# Fitting a helical minibinder to a Tobe domain

How does a small protein cover exposed hydrophobic side chains while satisfying the charged and polar groups around them? That is the problem posed by this Tobe domain protein from an unclassified Bacteroidota organism, where leucines and isoleucines lie among loops bearing acids, bases and amides. All structures and binding outcomes here are computed predictions, with none measured by experiment.

The target sequence, possibly one domain of a larger protein: MNKLKGEIYHVQTAEGITLVDIRIDEDEFSSLIINSDSTDEYISVGNKVNMLFKETEISVKSFRERHNKKRQNKIITEVEAIKKGEVLSELKFLYKAKLITAIILTRLLDELKLKIGEKAILILRTQEILLSSVS

The 80-residue starting binder: GIKEMLHELAKEVFEEEVDLGKVERMAETIKREARGMKEVEAIMQRIIDEVRKNIDNFDEAAEYALFSLILEALRALKRN

Structure prediction before any mutation:
């Protein structure tokens, strides 16, 4: 489980659905929460929050690839380490002095041709970002 | 129910690679299911129109516009 701390800058909610917009410096993220009939107290504009996302739920793209033009939920960062397995491979990326771990199919890693020190794009699905209080 | 269908529509709007054809079809289905709920029907038509307006260039502004309309539909549904 990856964990990044950000600041909430916008919240929209109605009838069991909440969208929370979070920033880390210039990078913007959104988390969509379903089946929440009430918003937890820590989900307020101006509060710090932990963003939690699984290693297997990160889309990894080469920085050279074309991708959609949405700015949110993208981390542009460098490959720090690669552990290549037969079926699954583990990648580590350095982002804002934190390591982000992604686990992808080795076949995808081979297709990406990423080397240590190269830029990659990490795409997080809005539905796969979980929130927890900073306490 | 219509509430759950609106939640699923929101999930689709926020997909990494949104399928606007699917969003439009989901909105049309919700509009039919909301027959008789004039306010909800009207909001679903606004969603359909917004999708068609953005079919060639779906950006963050369009994403938020669609989500805001989904919230309006949920609020309208609660009032009925």
């Amino acid at each position: 489980m990856n964990k990044l701390k950000g600041e909430i800058y916008h919240v929209q909610t109605a009838e069991g659905i909440t969208l929370v917009d979070i920033r880390i410096d210039e990078d913007e993220f959104s988390s969509l929460i379903i089946n929440s009939d009430s918003t937890d107290e820590y989900i307020s504009v101006g509060n710090k929050v932990n963003m939690l996302f699984k290693e297997t739920e990160i889309s990894v793209k080469s920085f050279r690839e074309r991708h959609n033009k949405k700015r949110q939920n993208k981390i542009i960062t460098e490959v720090e380490a690669i552990k290549k397995g037969e079926v699954l491979s583990e990648l580590k990326f350095l982002y804002k002095a934190k390591l982000i771990t992604a686990i992808i199919l080795t076949r995808l890693l081979d297709e990406l041709k990423l080397k240590i020190g190269e830029k990659a794009i990490l795409i997080l699905r809005t539905q796969e970002i979980l929130l927890s209080s900073v306490s | 129910g219509i509430k759950e269908m609106l939640h699923e529509l929101a999930k689709e709007v926020f997909e990494e690679e949104v399928d606007l054809g699917k969003v439009e079809r989901m909105a049309e289905t919700i509009k039919r299911e909301a027959r008789g709920m004039k306010e909800v029907e009207a909001i679903m038509q606004r969603i359909i129109d917004e999708v068609r307006k953005n079919i060639d260039n779906f950006d963050e502004a369009a994403e938020y516009a669609l989500f805001s309309l989904i919230l309006e539909a949920l609020r309208a549904l609660k009032r009925n």

The binder meets the target with helix 1, the loop after it and helix 4. Each design is made from, and compared with, the best so far, called the template. Changes always refer to binder residues.

## 1. H7T and E16H

What happens when H7T in helix 1 is paired with E16H in the loop? The design ranks worse. Thr7 keeps His7's packing on target Ile17 and Ile34, but loses target Gly16 and a hydrogen bond to the target's Glu15 backbone. His16 gives up Glu16's hydrogen bond to target Ser59, adding one to target Asn68 and packing against target Lys70 and Lys74. Either change could be responsible, and neither is kept.

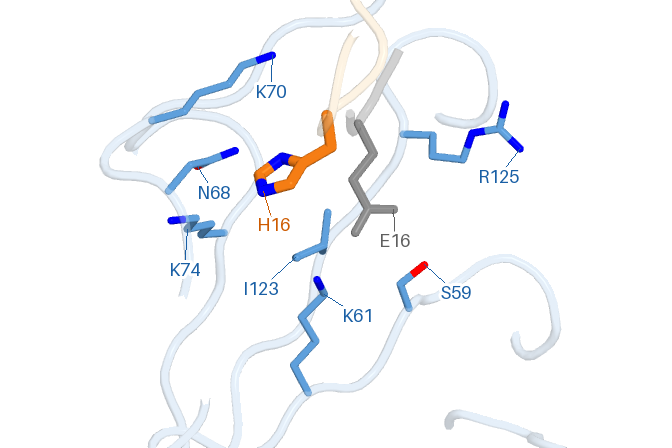
E16H near target Ser59, Asn68, Lys70 and Ile123, with the old side chain gray, the new one orange and target residues blue. Dashes in these pictures mark polar contacts in a single prediction; the text counts only contacts that most of the models share.

## 2. R75P

How does helix 4 respond to R75P? It yields a design that ranks far worse. Arg75 packs on target Ala14 and hydrogen-bonds to the target's Thr13 backbone, whereas proline only grazes target Glu15. Binder Lys78 also stops packing on that glutamate. Lacking a backbone NH, proline probably disturbs the helix as well as removing contacts.

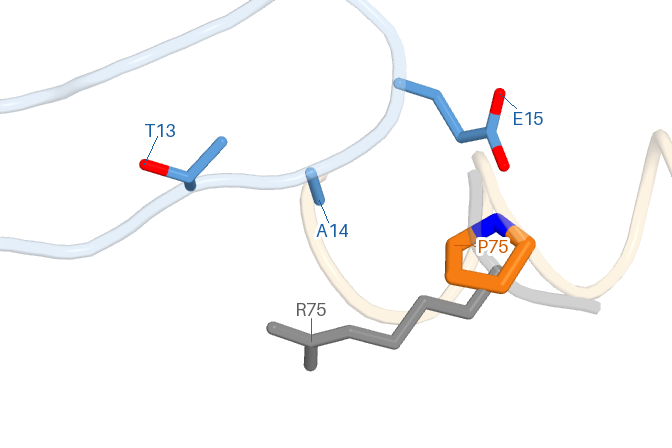
R75P beside target Thr13, Ala14 and Glu15.

## 3. E17Q and S68N

What do two amides bring, E17Q in the loop and S68N in helix 4? The ranking is about the same, so the template stays. Binder residue 17 only brushes target Asn68 in either form. The binder's new asparagine reaches target Gln12 with a hydrogen bond, perhaps gaining little because water can already satisfy such groups.

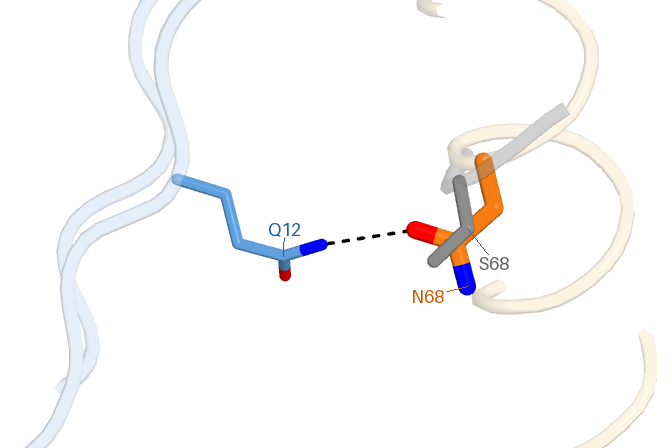
S68N beside target Gln12.

## 4. L74H

Does L74H, late in helix 4, suit the site? This design ranks far worse. Leu74 packs on target Glu15, but with histidine there the binder has no reliable predicted placement. A polar ring may fit poorly where a branched aliphatic group sits, though no dependable contacts are available to check this.

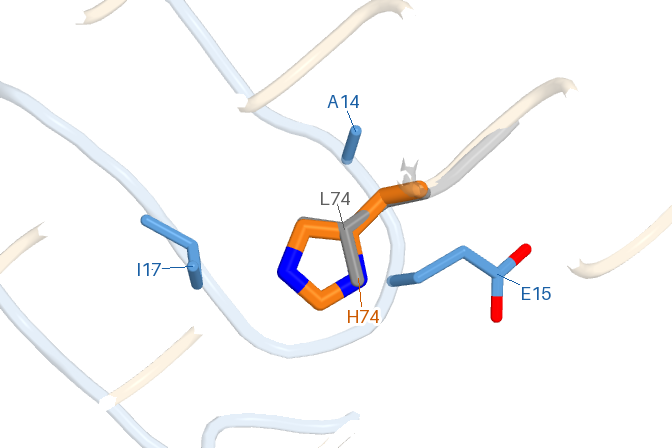
L74H near target Ala14, Glu15 and Ile17.

## 5. L74F

What about a nonpolar ring at the same position, L74F? It too ranks far worse. Leucine's packing on target Glu15 again gives way to an uncertain binding arrangement. Since phenylalanine is hydrophobic, shape is a likelier shared explanation than polarity: a rigid, flat ring may not fit.

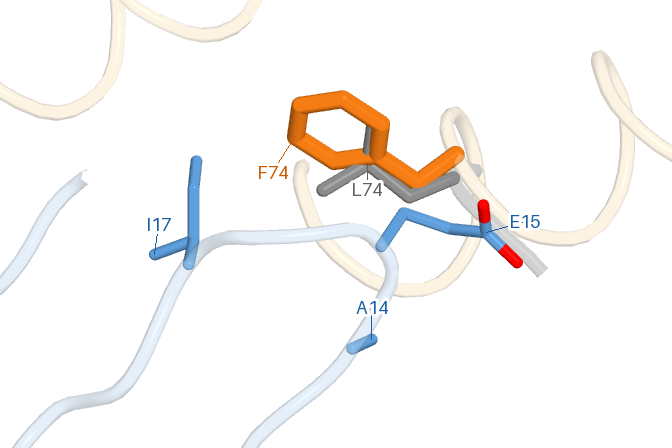
L74F near target Ala14, Glu15 and Ile17.

## 6. H7M

How does flexible, nonpolar H7M fare in helix 1? The design ranks worse. Methionine still packs on target Ile17 and Ile34, but loses Gly16 and cannot replace histidine's hydrogen bond to the target's Glu15 backbone. Binder Lys3 also leaves that glutamate. New contacts elsewhere do not compensate, suggesting that position 7 needs its polar reach as well as its packing.

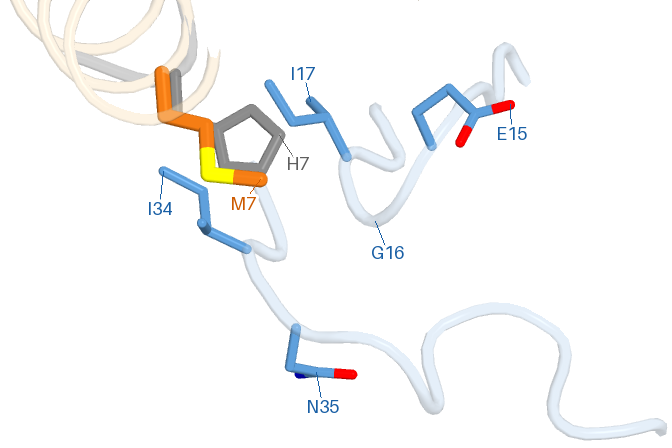
H7M among target Glu15, Gly16, Ile17 and Ile34.

## 7. A10I

What comes of enlarging a small helix 1 residue with A10I? The result ranks worse. Isoleucine packs on target Ile17 and Leu32, which alanine scarcely reaches. However, binder His7 loses its hydrogen bond and its contact with target Gly16, and binder Lys3 leaves target Glu15. The extra bulk seems to displace useful neighbours.

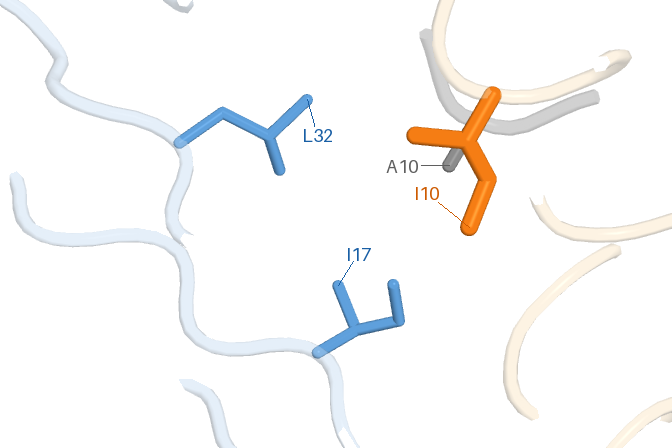
A10I facing target Ile17 and Leu32.

## 8. E60Q and E63Q

What if two acids early in helix 4 become amides, through E60Q and E63Q? The design ranks better and becomes the template. Glu60 packs on target Lys70 and Arg71 and hydrogen-bonds to the backbone of Arg71 and Gln72; Gln60 merely packs on Gln72. Gln63 gives up Glu63's salt bridge to target Lys70.

These losses do not explain the improvement. Neutral amides may cost less to shield from water, but that is conjecture, and neither change can be credited alone.

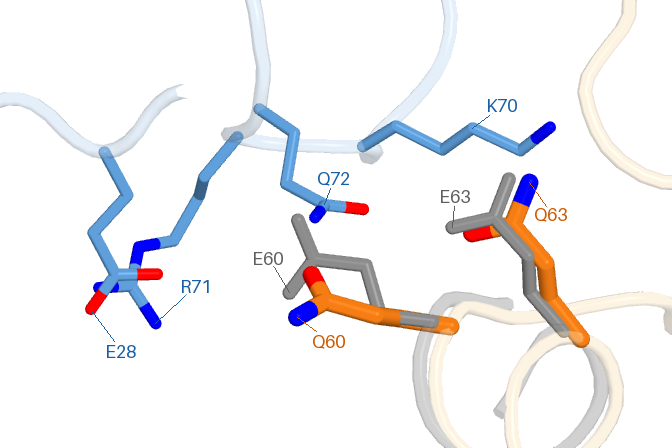
E60Q and E63Q near target Lys70, Arg71 and Gln72.

## 9. L71V and L74Y

Can helix 4 take one smaller and one larger residue, L71V and L74Y? The pair ranks far worse. In the template, Leu71 packs on target Gln12 and Ala14, and Leu74 on target Glu15; the new design has no trustworthy predicted position on the target. Tyrosine fits the pattern of rings faring badly at 74, although valine may contribute.

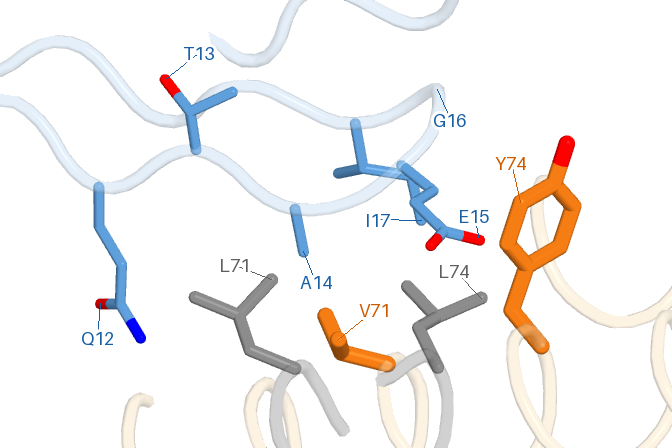
L71V and L74Y near target Gln12, Ala14, Glu15 and Ile17.

## 10. E28K

Does reversing a charge in helix 2 with E28K matter? The ranking hardly moves, and the template is retained. Neither side chain makes lasting contact with the target, which probably explains the indifference.

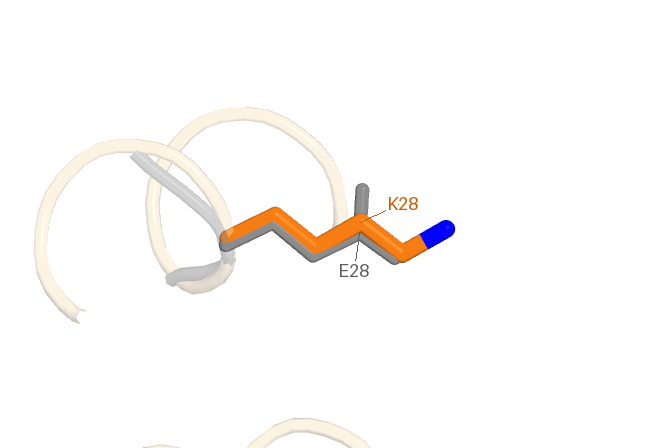
E28K, with no target residue close enough to draw.

## 11. E17P and S68P

What follows from prolines in the loop and helix 4, E17P and S68P? This design ranks worse. Both positions touch the target only lightly beforehand, yet binder Tyr64 now loses its packing on target Leu19 and its hydrogen bond to target Asp21. Pro68, one turn away, could be distorting the helix, but the loop proline may also play a part.

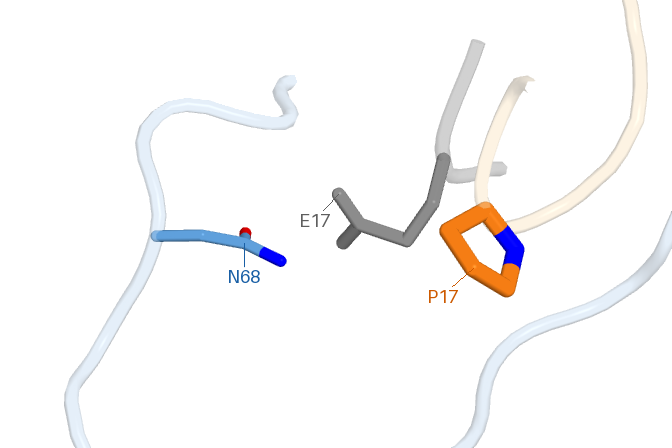
E17P near target Asn68.

## 12. E16V and L71M

How do two hydrophobic replacements fare, E16V in the loop and L71M in helix 4? Together they rank far worse. Val16 keeps the packing on target Ile123, adding target Arg125 and a backbone hydrogen bond to target Asn68. Met71 adds target Thr13 to leucine's contacts, while binder Arg75 loses its hydrogen bond there. The contacts leave so large a drop unexplained, though removing an acid from basic surroundings may contribute.

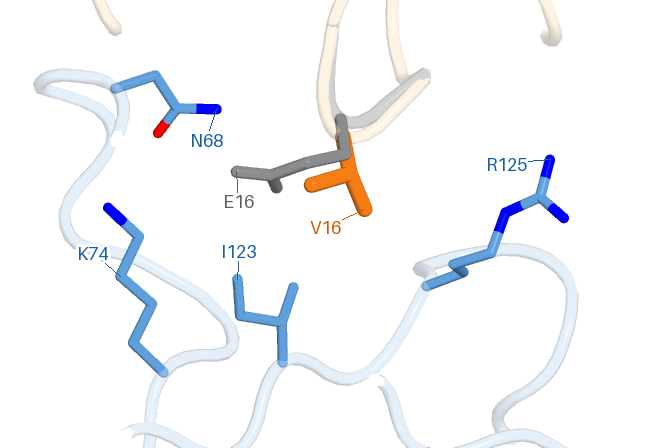
E16V near target Asn68, Lys74, Ile123 and Arg125.

## 13. F67L

What does F67L, a smaller hydrophobic residue in helix 4, do? It ranks worse than the template. Phe67 spans target Gln12, Ile17, Leu19 and Leu32, while leucine reaches only Leu19. Binder Leu71 and Leu74 pick up target Ile17, but apparently cannot replace the ring's broad coverage.

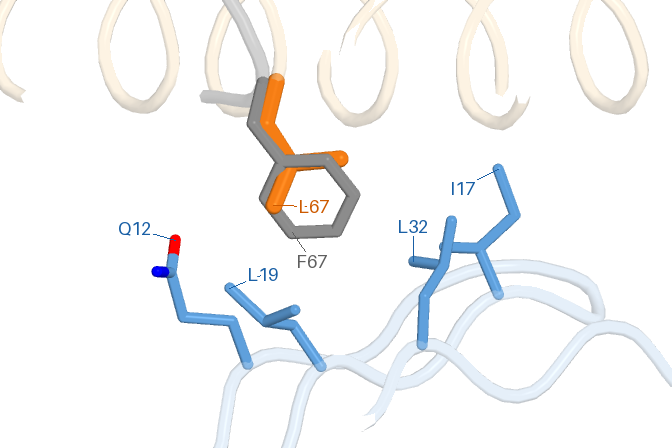
F67L facing target Gln12, Ile17, Leu19 and Leu32.

## 14. E8Q

Does neutralising an acid in helix 1 with E8Q make a difference? The design ranks about level with the template and is not adopted. Although next to binder His7, position 8 has no persistent target contact in either form, so its charge seems to matter little.

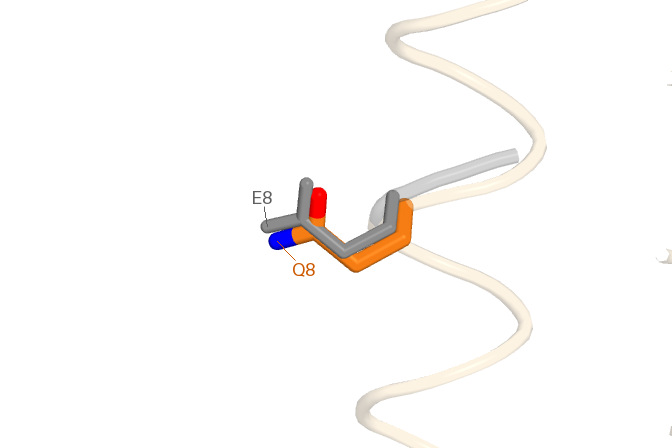
E8Q, with no target residue near enough to show.

## 15. H7K and N80Q

What is the effect of H7K in helix 1 with N80Q at the C-terminus? The combination ranks worse. Position 80 stays clear of the target. Lys7 packs on target Ile17 and Ile34 and hydrogen-bonds to target Asn35, but loses Gly16 and the bond to the target's Glu15 backbone. Threonine and methionine lose the same contacts, making position 7 the likelier cause.

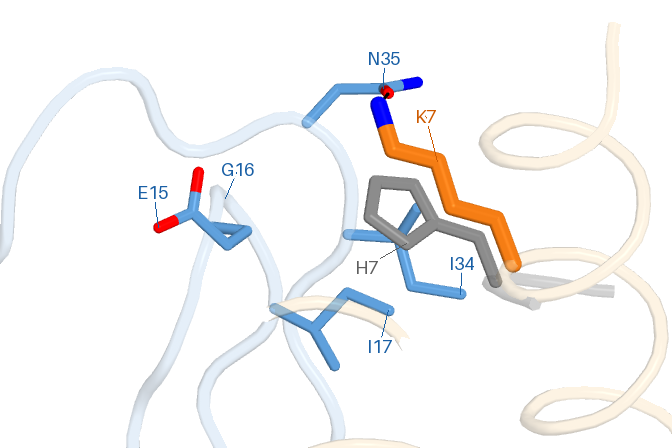
H7K among target Glu15, Gly16, Ile17, Ile34 and Asn35.

## 16. K11R and E15P

How does K11R in helix 1 combine with E15P in the loop? The design ranks far worse. Arg11 keeps lysine's packing on target Ile34 but loses target Gln127. Binder Glu15's salt bridge to target Arg125 and hydrogen bond to Gln127 both vanish, with Pro15 making only a backbone hydrogen bond to target Lys70. Losing this polar cluster plausibly explains the fall, though the two changes cannot be separated.

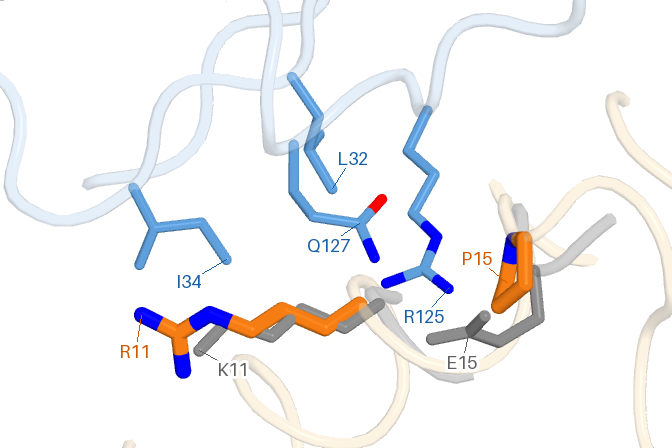
K11R and E15P near target Ile34, Arg125 and Gln127.

## 17. Y64R

What happens when Y64R exchanges a ring for a positive charge in helix 4? The design ranks better and becomes the template. Tyr64 packs on target Leu19, Asp21 and Gln72, and hydrogen-bonds to Asp21, Ser30 and Gln72. Arginine keeps the Leu19 packing and the Ser30 and Gln72 bonds, while forming a salt bridge with Asp21. That charge pairing is the likely advantage.

Elsewhere, binder Phe14 gains packing on target Leu32. Binder Arg75 loses its hydrogen bond to target Thr13, suggesting that this bond is dispensable.

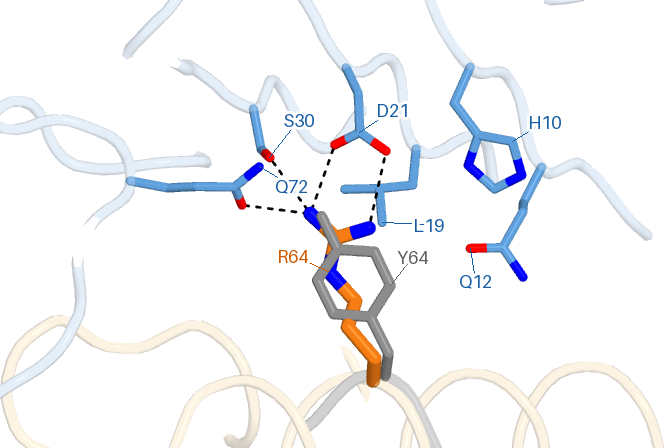
Y64R beside target Leu19, Asp21, Ser30 and Gln72.

## What this target wants

The best design carries E60Q, E63Q and Y64R. It ranks far better than the start, with a confidently predicted interface.

Its sequence: GIKEMLHELAKEVFEEEVDLGKVERMAETIKREARGMKEVEAIMQRIIDEVRKNIDNFDQAAQRALFSLILEALRALKRN

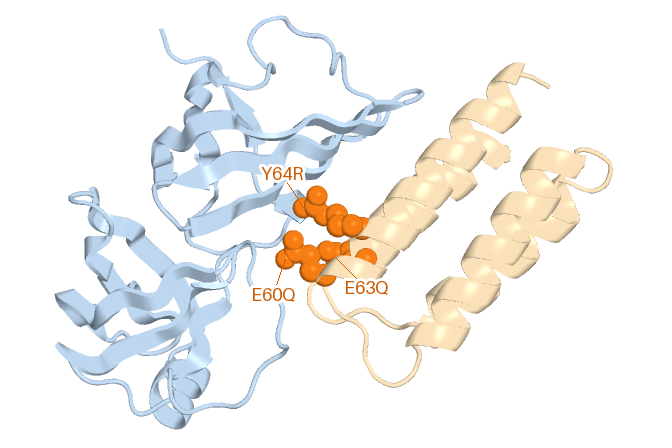
The final complex, with the target pale blue, the binder pale orange and side chains that differ from the start as orange spheres.

The predictions favor a broad aromatic ring at binder position 67 over target Ile17, Leu19 and Leu32, with binder Phe14, never varied, also covering the two leucines. Beside this patch they favor Arg64 opposite target Asp21, and glutamines together at binder positions 60 and 63.

Along the target's Ala14 to Gly16 stretch, they favor histidine at binder position 7 for packing and hydrogen bonding, a small Ala10 nearby, and leucine at 74. Binder Leu71, Lys11, Glu15 and Glu16 also seem worth keeping, though each was changed only in pairs. Leu71 adds hydrophobic packing, while the others meet the target around Ile123, Arg125 and Gln127.

The predictions disfavor rings at binder position 74, extra bulk at 10, a smaller side chain at 67, and prolines in helix 4 or the contacting loop. The charge changes tried at 8 and 28 make little difference. Throughout, an added contact is no guarantee of stronger predicted binding, especially when it displaces a well-placed neighbour.